User: What surface does this minibinder cover on its target, a YlxP-like protein from Clostridiaceae?

Target: MIHEGVAVLTFRVAYVHSLKEKRSIVSSMKSKVRSKYNVSVIEADHQDVHQSIVLALSVISTSKDMVESTLQNITEFLLQQFDVELMGEEYYRENY

Starting binder: MSRYRRLRDVLAAAADERYEEARDLFLEAIDEYKKEFDSSESREYFESVVRSMASRLRFRAENLGSEQKAALLDLADFFEEEGRKVAAGR

Backbone model:
């Protein structure tokens, strides 16, 4: 059985004052996540909001525990690597 | 969200299936953090942190057997209710 997990994470970046600065941070967040984890990552919303970042992450595994731990490890990794506030997280799962 | 470090102890107790301790630690943390709120915005942000925490517990609960799942969902509901009280100034 294949398990899919999706996390939608909303971050606030209070110190950012332009979309150019925000896009640089988003690019770095996506790059660092991709370099460490085997996941799909996108900016899912708020592309034109300079102090808000919405990322969506998708992971698949034959272990539902691995899906849960990977998504939560990525969330903590992002909070460690970037000066951001976590404003929300939503989780979704599917089986195949 | 390292701002609320005491919540790490709450989550650790919950992960160890020590739900009564997790409740007690959470209430103790709220009592301490309430002394620091200086606006409705700071209370609302704390509620969002608590909602995030509850979301993690609910996601984990789906990996558990029915008895442990029910207990963890009850704990998540408890955290969210207390967070709503904080946001309302209670």

Advisor: The binder's third helix lies across a target helix and the neighbouring strands, a surface rich in glutamates. All structures and binding outcomes here are computed predictions, not measurements. Each trial changes the parent, meaning the best binder so far.

User: Should Tyr45Asp be considered a predicted gain in binding?

Advisor: No, it is about neutral and is not kept. Tyr45, in the third helix, rests against target Glu85 and Met87. Aspartate keeps Met87 and forms a salt bridge with target Arg12, but binder Arg3 now sits near that same positive charge, perhaps offsetting the benefit.

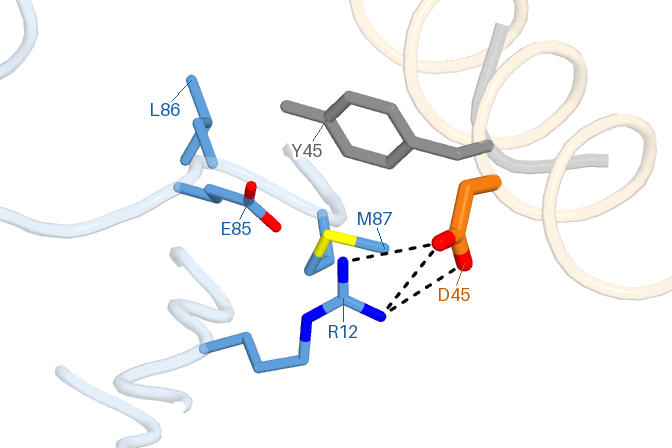
Tyr45Asp, with the old side chain gray, the new one orange, and target Arg12, Glu85 and Met87 blue. Dashes in these pictures mark polar contacts in a single prediction; the description keeps to bonds found in a majority of the models.

User: Is predicted binding lower or higher after Arg56Val?

Advisor: Much lower. Arg56 forms salt bridges with target Glu76 and Glu89 and touches Gln72. The variant cannot be placed reliably, probably because valine has neither the reach nor the charge.

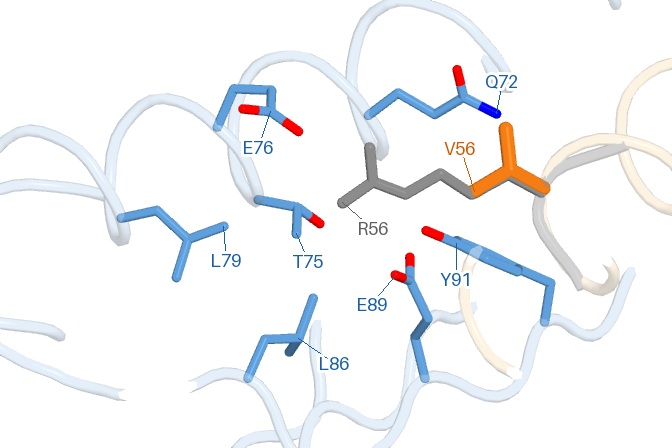
Arg56Val, laid onto the parent's pose, with target Gln72, Glu76 and Glu89.

User: Consider Tyr45Ile. Does it raise, lower or preserve predicted binding?

Advisor: It lowers it. Isoleucine still touches target Met87 but loses Glu85 and, unlike aspartate, offers no compensating salt bridge, which may explain the drop.

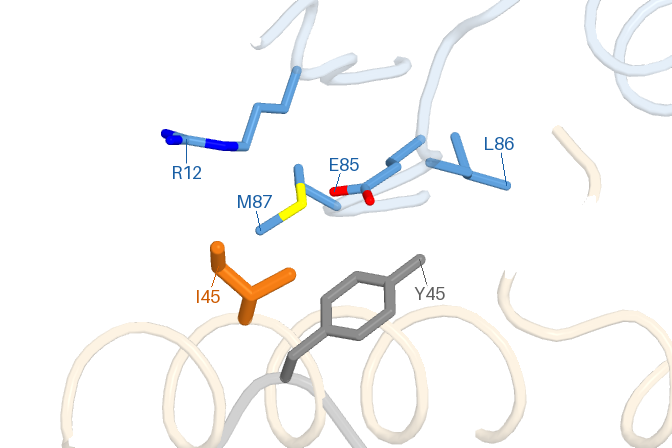
Tyr45Ile with target Arg12, Glu85 and Met87.

User: What's the modelled outcome of Ser52His?

Advisor: A large reduction. Ser52 sits against the target's strand and hydrogen bonds to Glu89. With histidine the binder's position is uncertain; the ring may be too bulky here.

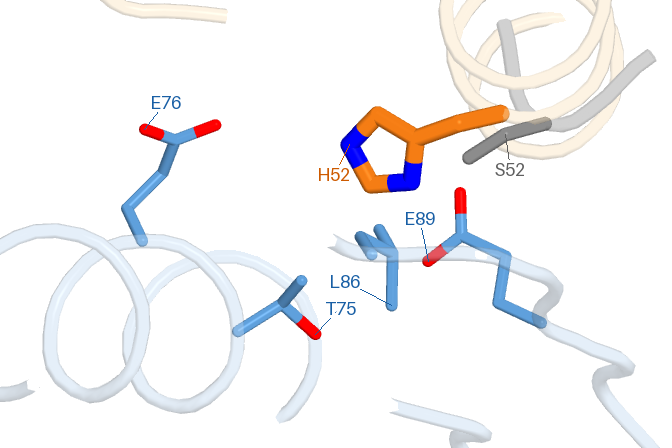
Ser52His with target Leu86 and Glu89.

User: Does Arg60Met sacrifice predicted binding strength?

Advisor: Yes, a great deal, and no dependable arrangement emerges. Arg60 lies against Glu68 on the target's helix. Methionine is also long but is uncharged, so the positive charge probably matters.

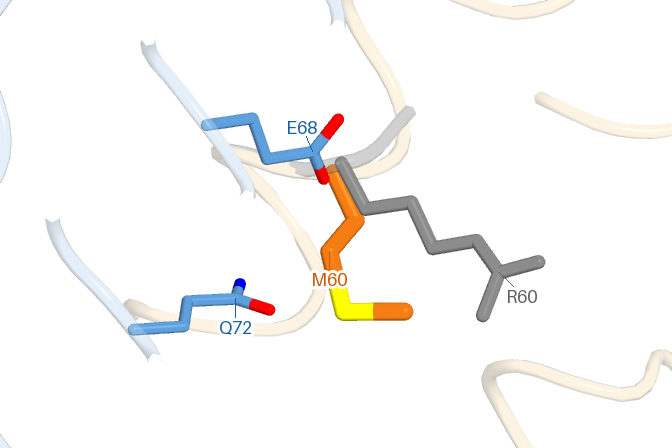
Arg60Met with target Glu68 and Gln72.

User: What is the expected outcome of Ser52Asn?

Advisor: Probably diminished binding, with the docking left uncertain. Asparagine can donate hydrogen bonds, as serine does to target Glu89, but its larger amide may not fit the same space.

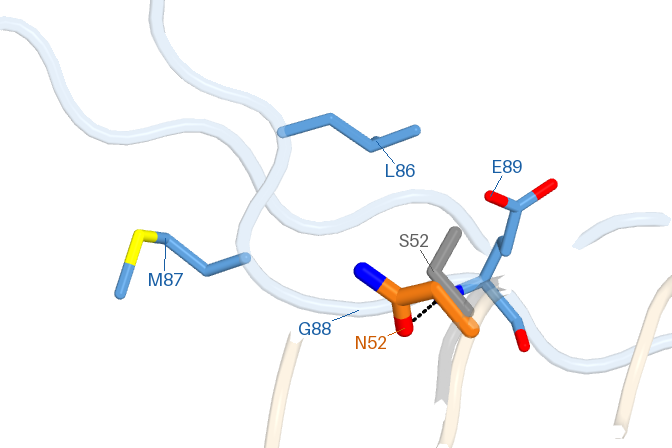
Ser52Asn with target Met87, Gly88 and Glu89.

User: Should Ser52Lys count as a predicted gain?

Advisor: No, it is a large loss, again without a trustworthy placement. A positive charge might seem to suit target Glu89, but serine's small size appears to matter more.

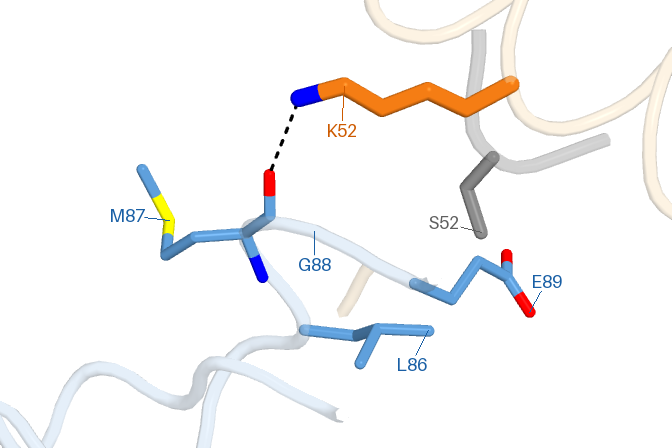
Ser52Lys with target Met87, Gly88 and Glu89.

User: Is modelled binding lower or higher after Phe59Trp?

Advisor: Far lower. Phe59 nestles between the target's helix and strand, against Glu68, Leu71, Tyr91 and Arg93, and its backbone hydrogen bonds to Arg93. Tryptophan leaves the complex unsettled, suggesting that its larger ring system does not fit.

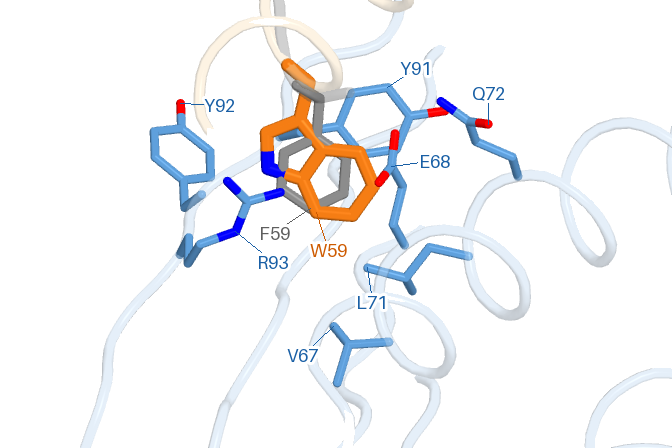
Phe59Trp with target Glu68, Leu71, Tyr91 and Arg93.

User: Consider Met53Arg. Does it raise, lower or preserve predicted binding?

Advisor: It raises it, and this variant becomes the parent. Met53 has no consistent contact with the target. Arginine forms a salt bridge with target Glu89, leans on Leu86 and hydrogen bonds to its backbone, so length and charge both seem useful. Elsewhere, binder Ser2 and the Arg3 backbone gain hydrogen bonds to target Glu85, while binder Tyr45 shifts from Glu85 to Arg12.

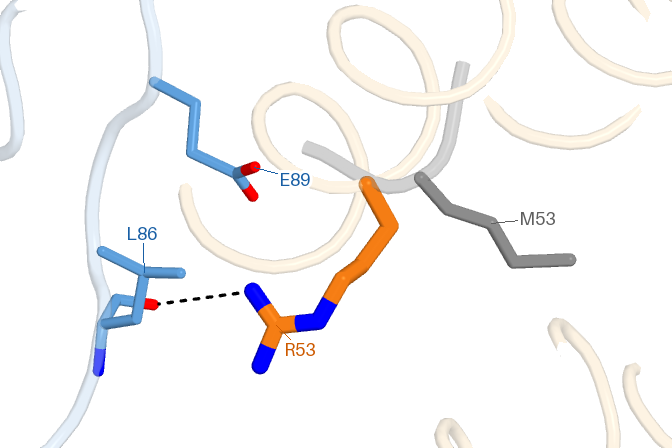
Met53Arg with target Leu86 and Glu89.

User: What's the predicted outcome of Phe59Glu?

Advisor: A large reduction, with no reliable binding position. The change removes the ring that meets target Leu71 and Tyr91 and puts a negative charge near Glu68. Together with the tryptophan result, this suggests the site selects for both size and hydrophobicity.

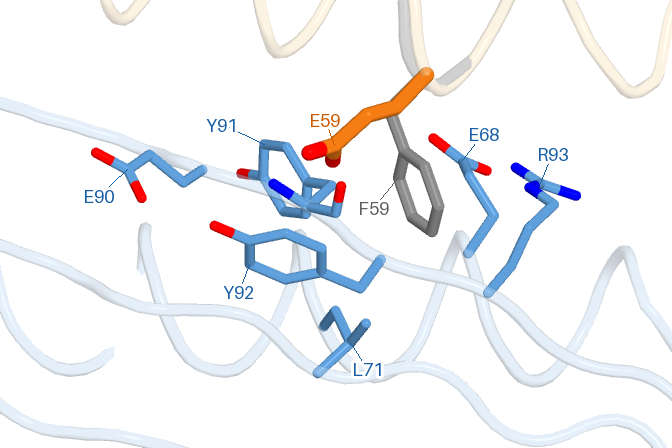
Phe59Glu, laid onto the parent's pose, with target Glu68, Leu71, Tyr91 and Arg93.

User: Does Tyr45Asp sacrifice predicted strength on the current parent?

Advisor: No, strength improves greatly, and the change is kept alongside Arg53. Tyrosine here only rests against target Arg12 and Met87; aspartate keeps Met87 and pairs its charge with Arg12. The same salt bridge brings no net gain in the starting binder. Perhaps it helps now because binder Arg3 is engaged with target Glu85, though the contacts do not settle this.

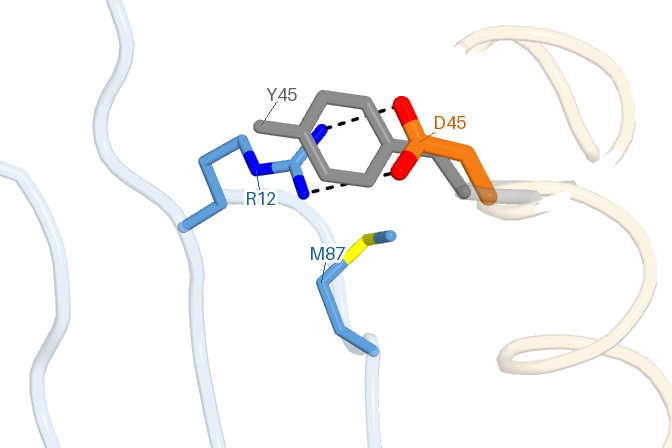
Tyr45Asp with target Arg12 and Met87.

User: What is the expected outcome of Arg53Glu?

Advisor: Probably much weaker binding, and the binder's placement becomes doubtful. Glutamate cannot donate arginine's hydrogen bond to the target's Leu86 backbone, and it likely repels Glu89.

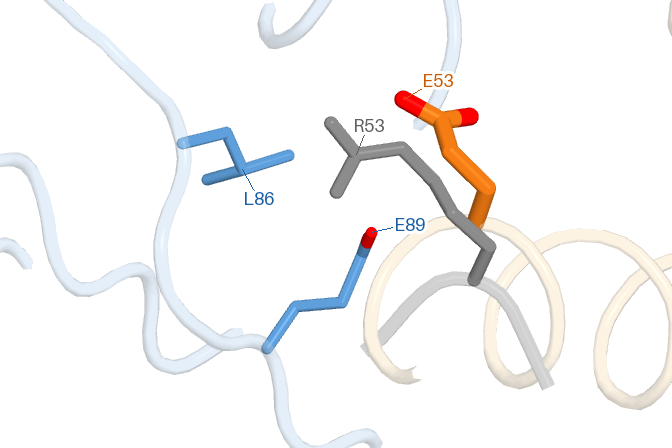
Arg53Glu with target Leu86 and Glu89.

User: Should Ser52Thr be considered a predicted gain?

Advisor: No, it is a large loss. Threonine touches the target's strand from Leu86 to Glu89 but loses serine's hydrogen bonds to the Glu89 side chain and backbone. New hydrogen bonds elsewhere do not compensate. Even an extra methyl group seems too much here.

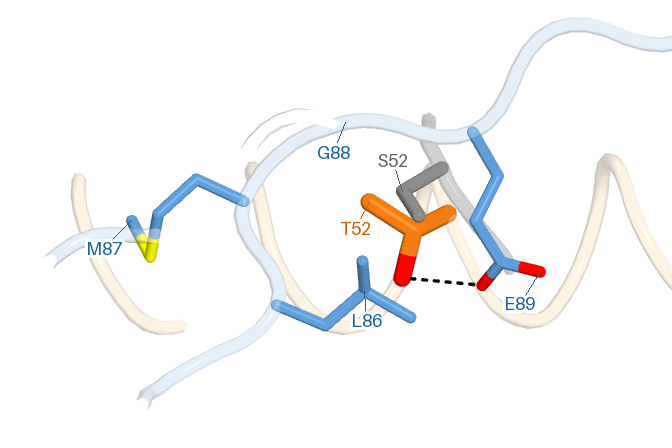
Ser52Thr with target Leu86, Met87, Gly88 and Glu89.

User: Is predicted binding lower or higher after Ser2Glu?

Advisor: Lower. Ser2, in the binder's N-terminal loop, hydrogen bonds to target Glu85. Glutamate loses that bond, plausibly through charge repulsion, and only grazes target Leu79.

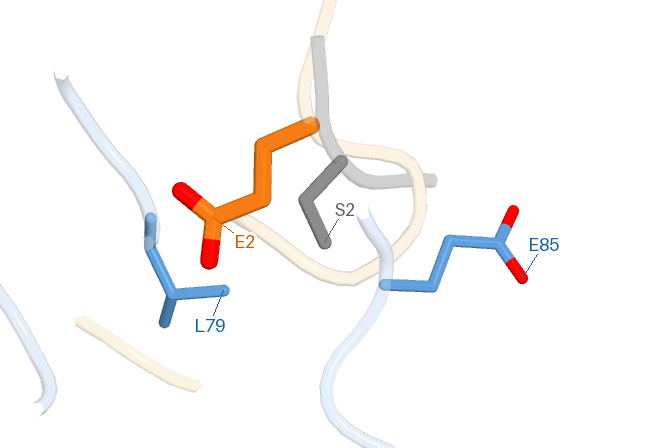
Ser2Glu with target Leu79 and Glu85.

User: Consider Arg53Tyr. Does it raise, lower or preserve modelled binding?

Advisor: It lowers it sharply. Tyrosine only brushes target Glu89, giving up the salt bridge and the Leu86 contacts. Binder Ser2 and Arg3 also lose their bonds to target Glu85, and Ser52 its bond to the Glu89 backbone, so Arg53 seems to steady its surroundings.

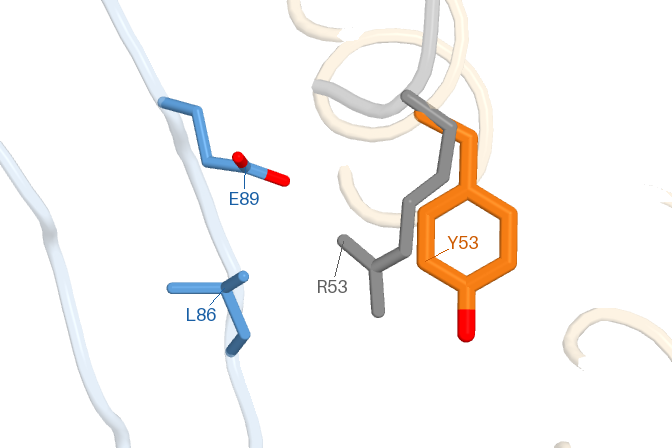
Arg53Tyr with target Leu86 and Glu89.

User: What's the predicted outcome of Ser55Asn?

Advisor: An improvement, giving a new parent. Ser55, in the third helix, hydrogen bonds to the target's Glu89 backbone. Asparagine keeps that bond and also bonds to target Glu90, probably thanks to its longer reach.

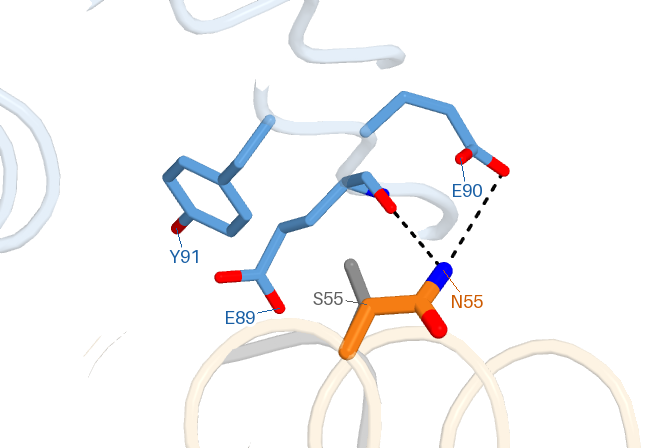
Ser55Asn with target Glu89, Glu90 and Tyr91.

User: Does Met1Gly sacrifice predicted strength?

Advisor: No, strength is roughly preserved, and the parent stays. Met1 only skims target Glu85, whereas glycine makes a backbone-to-backbone hydrogen bond with target Val84. Binder Ser2 now holds Glu85 through its backbone instead of its side chain, and these shifts apparently balance out.

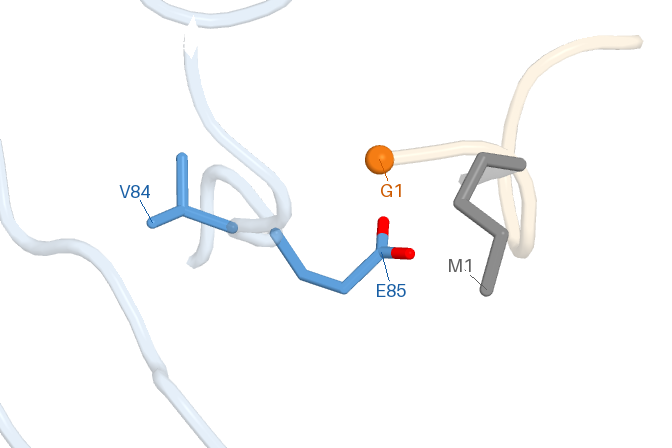
Met1Gly, with the old binder laid onto the new pose, beside target Val84 and Glu85.

User: Which design is best overall?

Advisor: The one carrying Met53Arg, Tyr45Asp and Ser55Asn. It is predicted to bind far better than the start, with a confidently modelled interface.

Final binder: MSRYRRLRDVLAAAADERYEEARDLFLEAIDEYKKEFDSSESREDFESVVRSRANRLRFRAENLGSEQKAALLDLADFFEEEGRKVAAGR

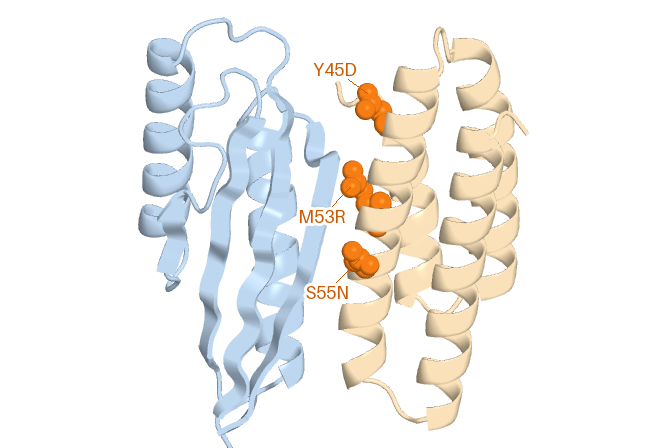
The final complex, with the target pale blue, the binder pale orange and the changed side chains as orange spheres.

User: What does this target want from a binder?

Advisor: The predictions favor a helix that matches the target's charges locally. Binder Arg53 and Arg56 converge on target Glu89, Arg56 also reaches Glu76, and Arg60 pairs with Glu68. Binder Asp45 meets target Arg12, a benefit seen only with Arg53 present.

Shape matters too. The predictions favor Phe59 against target Leu71 and Tyr91, a small serine at binder position 52, and asparagine at 55 to reach target Glu90. At the edges, binder Ser2 hydrogen bonds to target Glu85, while binder Asn63, untested here, bonds to target Lys64, Asp65 and Arg93.

They disfavor anything larger than serine at binder position 52, tryptophan at 59, isoleucine at 45, loss of the arginines at 53, 56 or 60, and glutamate at 2, 53 or 59, where it would face the target's own acidic side chains.